Target sequence, a HipA-like C-terminal domain-containing protein from Sphingopyxis bauzanensis (possibly one domain of it): MRALRPISTQRFDRPAPGQRFHVASFAGVLHTHWNTPTIGYHQFFQATRAITRHQGDVEQAYRRMVFNILSSNRDDHAGQHAYLMDNAGQWRLSPAYDLTFSHGPRGEHYLDVDGEGRRPTRAHATTLAQKHGIALPLANKIIDEVRASLSSWTDIAEETGVTASAKEIRTRLTEIDLDFRP

Starting design, a 93-residue minibinder: GREALAFALFRIQLKALGQPDIDPREAAEDLIEALRRTLDEADGRDRAYRRKLRRLLRKVEKAKKKMEPKSPRDLFEAWQYLNEWMRLYLRHS

The two are predicted to dock like this:
């Protein structure tokens, strides 16, 4: 994927005369502060569909949610997501940014998963996916792909120099993964 | 630290999102074009914002010259610059 474009698109071109380049955060789209406790992934997927008009971007938002859950990025607040206008004037989901490992406030995700913020499971994720036009086979496939990617944690942590916290993180990721087994 | 953790998560996220091998230089060039367009659109009176954008543009141009294909570290650097551009743009808006 190019940094400013989805995987399947061309490189970022100059806008036509009169066209402006735009960015909007998810929190900005909702006209709310990013730490608002009533916002969850349901609203993120809903806004993504409404803004981008692309089911593929809704599927990418779902992948991002699954990654945030399984990687324990609980600092996944509304300011962590954004939309970019491409050179054709179409809004697209931006690349993910500000990745972190975080326990979140009171051990919860900022964005709940179908009403669950502390211990979302495979069922919470797939139930929410189906509400947003992602059929169960695809929702499960995405979960298993993300699980497989995270199974490389120990090797990647060693290669990148994550030392003091690497075992703690592995333990936490293993605990979360138990709720995502088929 | 935090940067090593962020890099490790970045590498895993690339795999998890199904992203192809991205050439860091191409990512940097796309960001350079976005920065130039942002500068063209910026109000000439907002000198602090324009100065920050120009400084970022110079950083990305300089970094691009040293970037290697298939380097995850170089791609992570390009991604960090993208984040900086997005924060500048969103705060200004």
């Amino acid at each position: 994927m190019r940094a400013l474009r989805p995987i399947s698109t061309q490189r970022f071109d100059r806008p036509a005369p009169g066209q402006r380049f735009h960015v909007a955060s998810f929190a900005g789209v909702l006209h709310t502060h990013w730490n608002t406790p009533t916002i969850g992934y349901h609203q993120f997927f809903q806004a993504t569909r409404a803004i981008t008009r692309h089911q593929g971007d809704v599927e990418q938002a779902y992948r991002r949610m699954v990654f945030n859950i399984l990687s324990s990025n609980r600092d996944d607040h509304a300011g962590q997501h954004a939309y970019l206008m491409d050179n054709a004037g179409q809004w697209r989901l931006s690349p993910a940014y500000d990745l972190t490992f975080s326990h979140g406030p009171r051990g919860e995700h900022y964005l709940d998963v179908d009403g669950e913020g502390r211990r979302p499971t495979r069922a919470h994720a797939t139930t929410l996916a189906q509400k947003h036009g992602i059929a169960l086979p695809l929702a499960n496939k995405i979960i298993d792909e993300v699980r497989a990617s995270l199974s490389s944690w120990t090797d990647i942590a060693e290669e990148t120099g994550v030392t003091a916290s690497a075992k703690e993180i592995r333990t936490r990721l293993t605990e979360i993964d138990l709720d995502f087994r088929p | 630290g935090r940067e090593a953790l962020a890099f490790a998560l970045f590498r895993i996220q690339l795999k998890a999102l199904g992203q192809p091998d991205i050439d860091p230089r191409e990512a940097a060039e796309d960001l350079i074009e976005a920065l130039r367009r942002t500068l063209d659109e910026a109000d000439g009176r907002d000198r602090a914002y324009r100065r920050k954008l120009r400084r970022l543009l110079r950083k990305v141009e300089k970094a691009k010259k040293k970037m290697e294909p298939k380097s995850p570290r170089d791609l992570f650097e390009a991604w960090q610059y993208l984040n900086e551009w997005m924060r500048l743009y969103l705060r200004h808006s």

The site had two main parts. Binder helix 1 lay against a largely hydrophobic surface formed by target F67, L99, L150, W153 and I156, with charged residues at its edges. Binder helix 4 covered target strand residues V23 to S25 and L84, along with the P95 to D98 loop. Helix 2 made additional, scattered contacts.

All structures and binding outcomes here were computed, and none came from an assay. Each round applied its swaps to the working design, meaning the best one so far, and was compared with it.

## Round 1: Positions 31, 73 and 86

The first swaps were L31->S + R73->M + M86->E. Of the old residues, only M86 had a steady partner, target Y97. The change was predicted to hurt binding badly, and the variant could not be placed reliably on the target. Burying a carboxylate beside an aromatic ring may have been costly, though losing L31 could also have weakened the binder's fold.

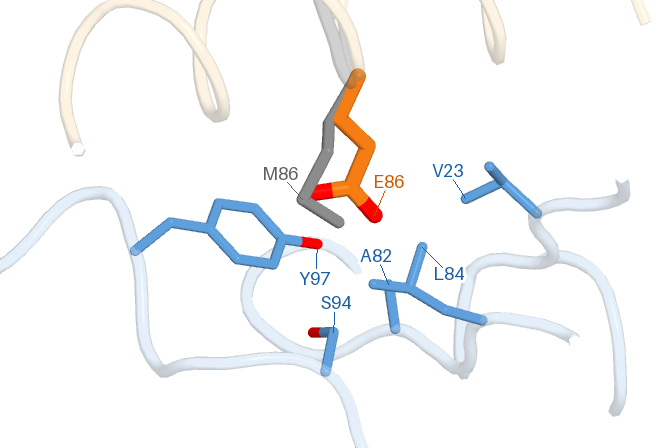
M86->E laid onto the earlier pose, with the old side chain gray, the new one orange, and target residues including V23, A82 and Y97 blue. These views use one predicted model apiece and draw its polar contacts as dashes; some don't hold up in repeat predictions, and the text doesn't count them.

## Round 2: Positions 13, 86 and 89

In Q13->T + M86->Q + Y89->F, all three positions faced the target. Q13 touched target F67 and L99, M86 touched Y97, and Y89 lay against H22 and V23 while hydrogen bonding to the F21 backbone. These swaps seemed to hurt predicted binding severely, leaving no dependable model of the complex. Plausible costs were threonine's shorter reach, glutamine's polarity and the missing tyrosine hydroxyl.

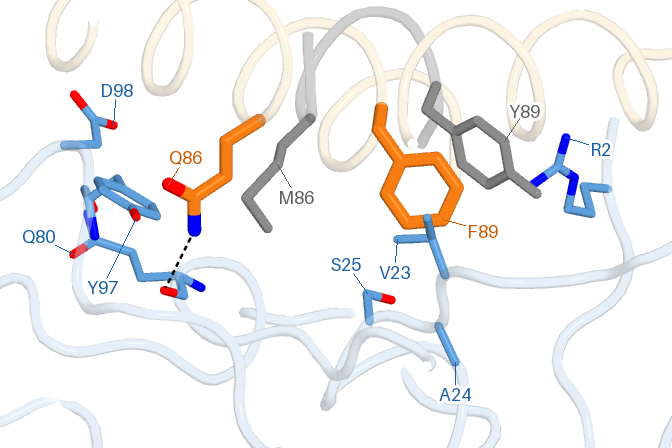
Y89->F and M86->Q, with target V23, A24, S25 and Y97.

## Round 3: Positions 16, 83 and 85

Next came A16->Y + N83->Y + W85->F. A16 sat against target F67 and V146, its backbone hydrogen bonded to R63 and S149. N83 touched target Y97, and W85 touched F21, V23 and L84. When it came to this trio, predicted binding got far worse. No trustworthy arrangement emerged. A tyrosine probably overfilled the space that held alanine's methyl group, although either helix 4 swap could have contributed.

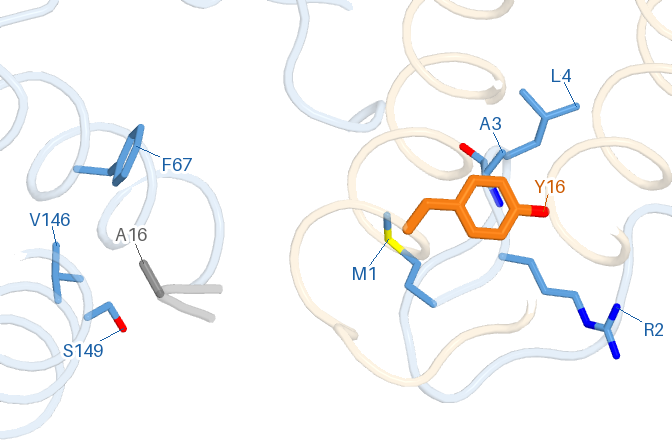
A16->Y laid onto the earlier pose, with target F67, V146 and S149.

## Round 4: Positions 4, 22 and 90

The swaps were A4->R + I22->D + L90->F. A4 only grazed target T160 to V162, loop residue I22 had no steady partner, and L90 rested on target V23, A24 and S25. The change was predicted to help binding, and all three swaps entered the working design.

R4 reached target G161 and hydrogen bonded to its backbone, while F90 covered V23, S25 and A82. Elsewhere, binder N83 gained a bond to the target D98 backbone, and binder E41 and Y89 lost theirs to F21. Arginine's reach and phenylalanine's broad face may both have helped.

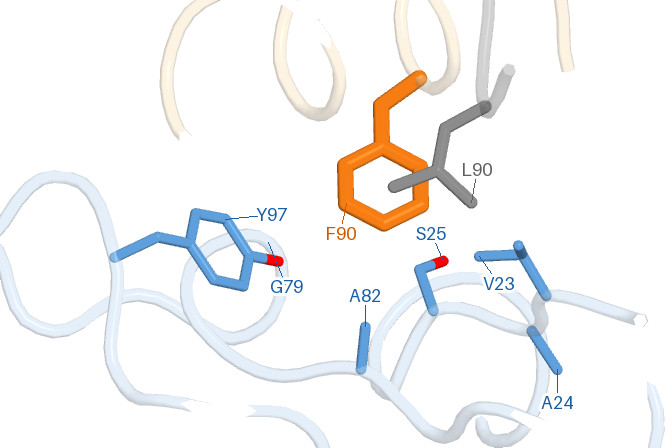
L90->F, with target V23, A24, S25 and A82.

## Round 5: Positions 15, 20 and 82

This round tried K15->T + P20->W + L82->I. K15 hydrogen bonded to target S149 and S152, L82 leaned on target P95, and P20 made no lasting contact. In the prediction, the set seemed to hurt binding greatly. T15 touched target S149 without those bonds, and neither W20 nor I82 engaged the target. Lost hydrogen bonding and lost packing were both likely costs.

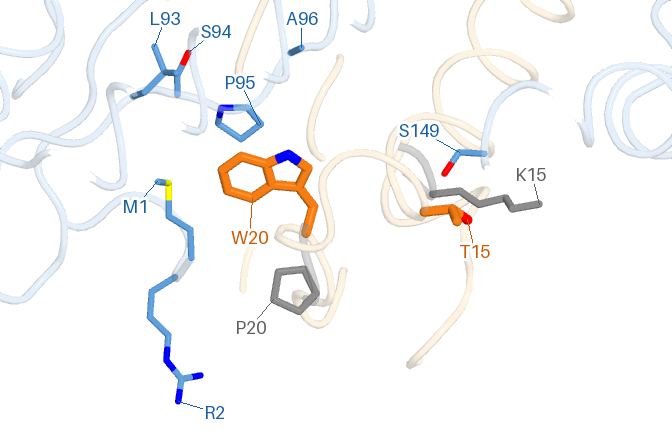
K15->T and P20->W, with target S94, P95, A96 and S149.

## Round 6: Positions 13, 31 and 37

Q13->L + L31->F + R37->F replaced the glutamine beside target F67 and L99, plus two helix 2 residues that had no steady partners. Here, predicted binding got much worse. The binder shifted, with L13 meeting target F67 and W153, and F37 meeting R20 and H22. Binder R4, L5 and F7 lost earlier contacts. The added hydrophobic side chains may have encouraged a less favorable placement.

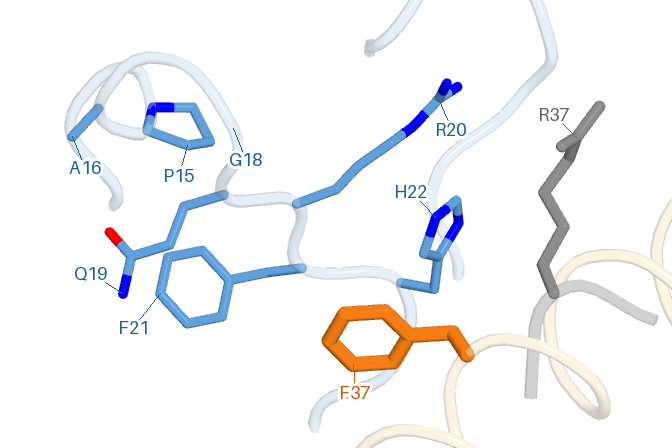
R37->F, with target Q19, R20, F21 and H22.

## Round 7: Positions 7 and 75

The pair was F7->I + L75->V. F7 had rested on target T160, whereas L75 had no regular partner. The change was predicted to hurt binding. I7 no longer held T160, and binder L5 and A8 lost target W153, although L9 picked it up. The aromatic ring may have helped seat helix 1, but valine could also have destabilized helix 4.

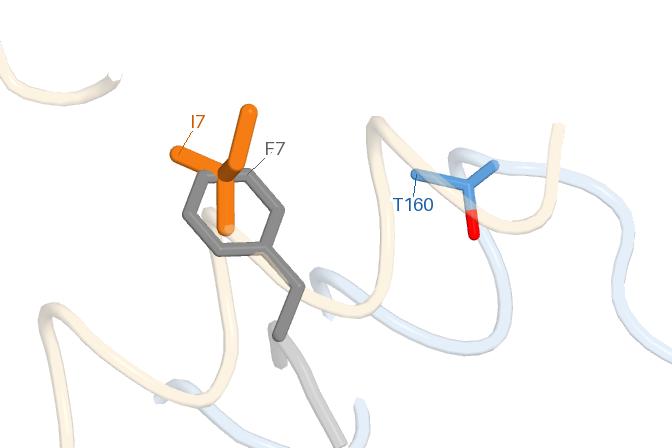
F7->I, with target T160.

## Round 8: Positions 9, 23 and 26

In L9->I + D23->Q + E26->A, only L9 had been engaged, touching target F67 and L99 to F101. These swaps seemed not to matter for predicted binding and were not kept. I9 retained target T100 and F101, while binder A34 and T38 gained hydrogen bonds to target H22. Those gains may have offset the reduced packing.

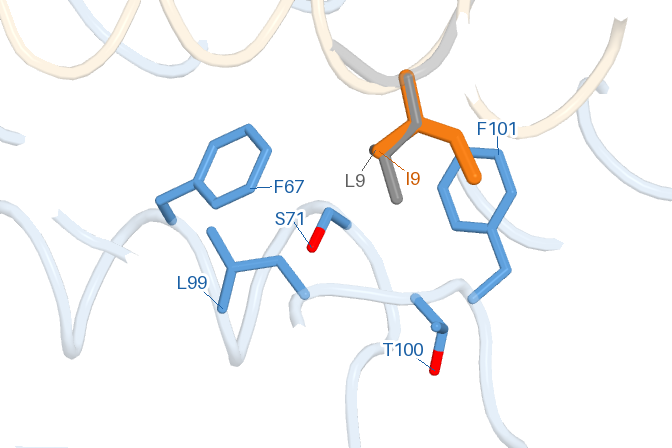
L9->I, with target F67, L99, T100 and F101.

## Round 9: Positions 12, 40 and 41

Next was I12->V + D40->T + E41->Q. I12 nestled among target F67, L150, W153 and I156, E41 brushed target R20, and D40 had no steady partner. With these swaps, predicted binding stayed about where it was, and the working design was unchanged. V12 lost F67 but kept the other partners, suggesting that this pocket tolerated a slightly smaller branched side chain.

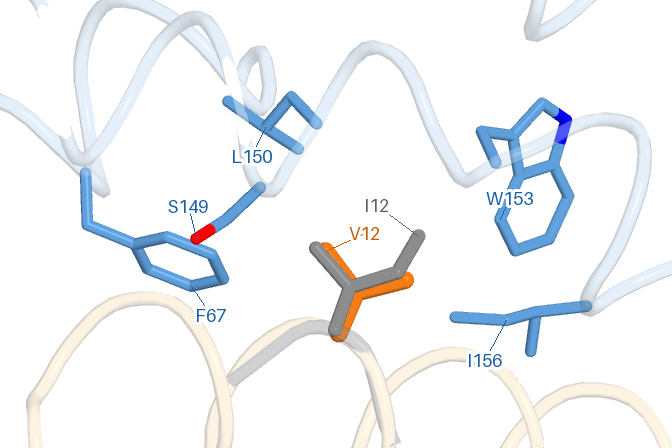
I12->V, with target F67, L150, W153 and I156.

## Round 10: Positions 4 and 9

R4->M + L9->I replaced the arginine bonded to the target G161 backbone and the leucine touching target F67 and L99 to F101. The change was predicted to hurt binding. M4 still touched G161 but made no hydrogen bond, and I9 again kept only T100 and F101. Since L9->I had been tolerated among other swaps in round 8, losing arginine was the likelier cause.

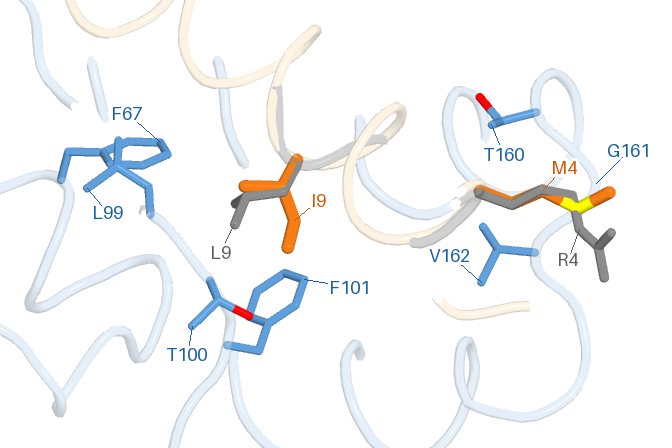
L9->I and R4->M, with target F67, T100, F101 and G161.

## Round 11: Positions 7, 37 and 90

The swaps were F7->S + R37->Q + F90->I. F7 lay on target T160, F90 lay on target V23, S25 and A82, and R37 had no lasting contact. The combination seemed to hurt predicted binding heavily, and no reliable complex was obtained. Removing an aromatic ring from each main binding helix may have loosened both parts of the interface at once.

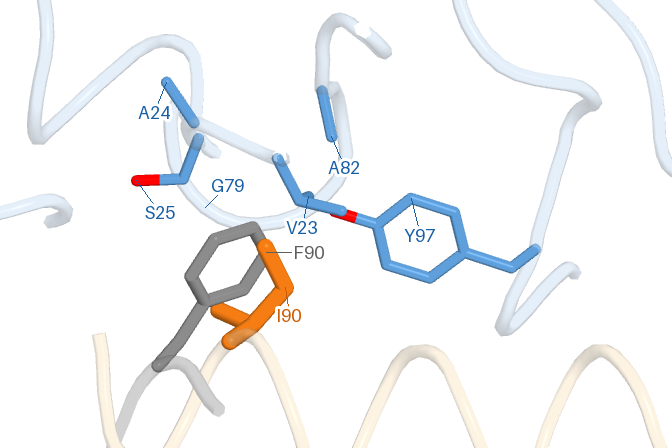
F90->I, with target V23, S25 and A82.

## Round 12: Positions 11 and 22

In R11->E + D22->Q, the old arginine touched target I156 and formed a salt bridge with E159, while D22 had no steady partner. When it came to this pair, predicted binding got worse. Neither new residue engaged the target, and binder R4 and F7 lost their packing on target G161 and T160. Repulsion between binder E11 and target E159 was a plausible reason.

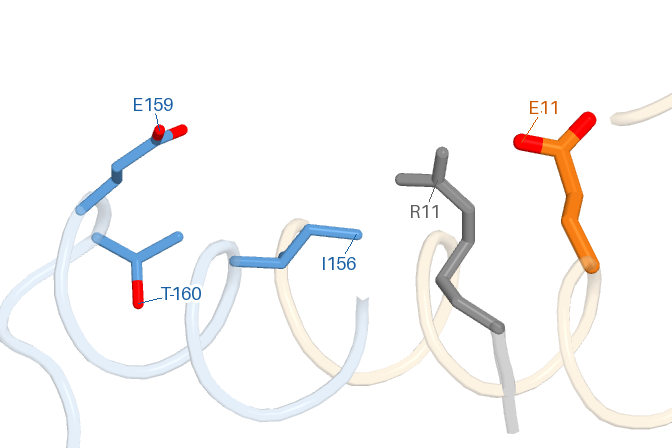
R11->E, with target I156, E159 and T160.

## Round 13: Positions 20, 30 and 82

P20->W + D30->L + L82->I revisited two swaps from round 5. Only L82 had a regular partner, target P95. The change was predicted to hurt binding. I82 again lost P95, which W20 now touched, and binder A16 lost contacts with target V146 and S149. Isoleucine's branching may have fitted poorly, but this swap always came with P20->W, so their effects could not be separated.

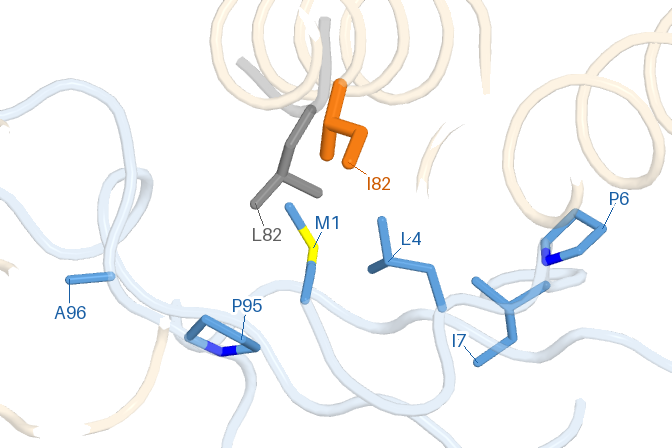
L82->I, with target P95 and A96.

## Round 14: Positions 16, 40 and 83

This round tried A16->F + D40->E + N83->S. A16 still sat against target F67 and V146, bonded through its backbone to R63 and S149. N83 touched target Y97 and bonded to the D98 backbone, while D40 was unengaged. The set seemed to hurt predicted binding drastically, giving no credible placement. As in round 3, crowding at position 16 was a likely cause, but both variants also removed N83.

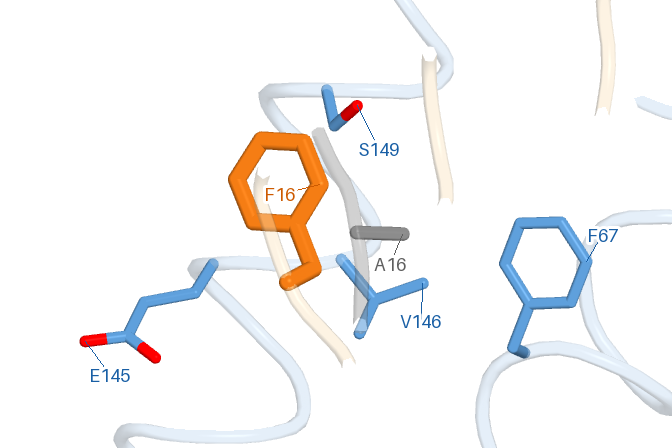
A16->F, with target F67, V146 and S149.

## Round 15: Positions 11, 33 and 34

The swaps were R11->L + E33->D + A34->H. R11 touched target I156 and paired with E159, and the two helix 2 residues lacked steady partners. With this set, predicted binding got better, and the variant became the working design.

L11 kept the I156 contact without the salt bridge. H34 hydrogen bonded to target H22 and lay against H22 and L84, while D33 just brushed N87. Histidine, which offers both a ring and polar nitrogens, may have given helix 2 a foothold. The salt bridge was dispensable in this combination, which suggested that round 12 had suffered from added negative charge or lost packing.

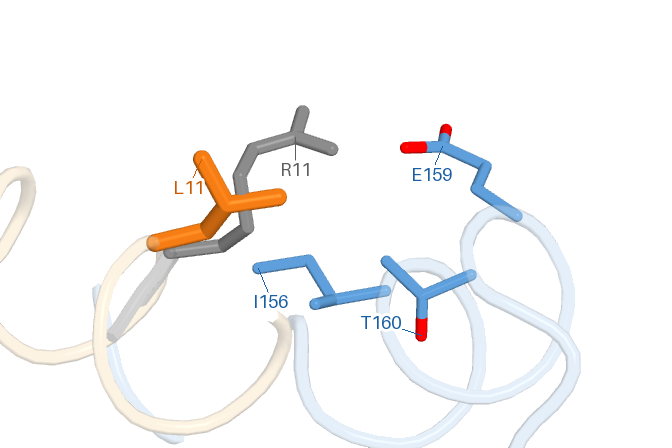
R11->L, with target I156, E159 and T160.

## Round 16: Positions 17 and 86

In L17->E + M86->L, the old leucine lay against target R63, R64 and F67, its backbone bonded to Q60, and M86 touched target A82 and Y97. The change was predicted to help binding, and both swaps were kept.

E17 formed a salt bridge with target R64 and a hydrogen bond with Q60. An acid probably suited this basic edge better than leucine had. L86 preserved a hydrophobic contact with target Y97, and binder I12 gained a backbone bond to target S149 as K15 lost one. Neither swap was tested alone.

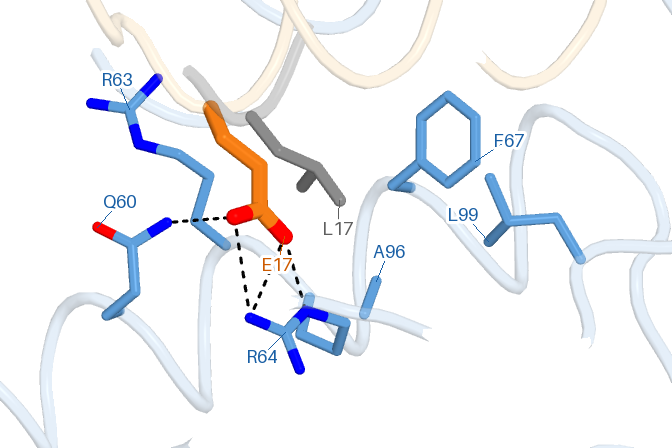
L17->E, with target Q60, R63, R64 and F67.

## The resulting design and the target's preferences

The best design came from round 16 and was predicted to bind far better than the start. It carried A4->R + R11->L + L17->E + I22->D + E33->D + A34->H + M86->L + L90->F.

Final sequence: GRERLAFALFLIQLKAEGQPDDDPREAAEDLIDHLRRTLDEADGRDRAYRRKLRRLLRKVEKAKKKMEPKSPRDLFEAWQYLNEWLRLYFRHS

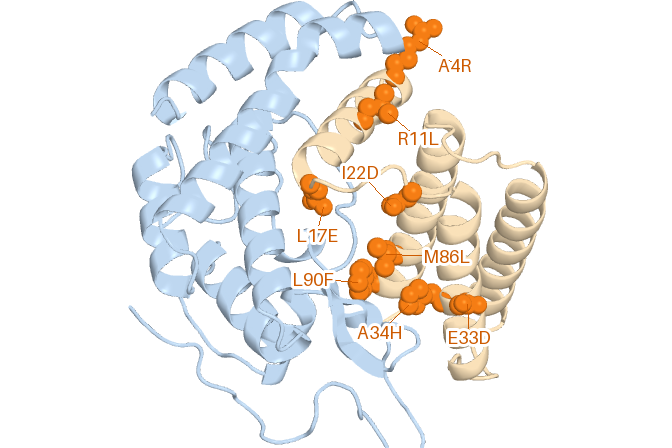
The final complex, with the target pale blue, the binder pale orange and side chains that differ from the start shown as orange spheres.

Because swaps always came in groups, preferences at single positions remained inferences. On binder helix 1, the predictions favored a hydrophobic face of L5, F7, A8, L9, L11 and I12 against the target surface around L99, W153, I156 and T160. Isoleucine at 9 and valine at 12 could be tolerated. The favored designs kept glutamine at 13 and a small residue at 16, both beside target F67. Toward the ends of the helix, they had a long hydrogen bond donor at 4 near target G161, though only packing remained there in the final model, and an acid at 17 near target Q60 and R64.

On helix 4, the predictions favored leucine at 82 against target P95, a nonpolar side chain at 86 against Y97, and phenylalanine at 90 over V23 to S25. Binder W79, N83 and R87 supplied polar links to target A96 and D98, while W85 and Y89 covered target V23. On helix 2, histidine at 34 and threonine at 38 hydrogen bonded to target H22.

The predictions disfavored combinations that put a bulky ring at binder position 16, an acid at 11 or a polar residue at 86, as well as those that gave up F7, Q13, L82, N83 or F90.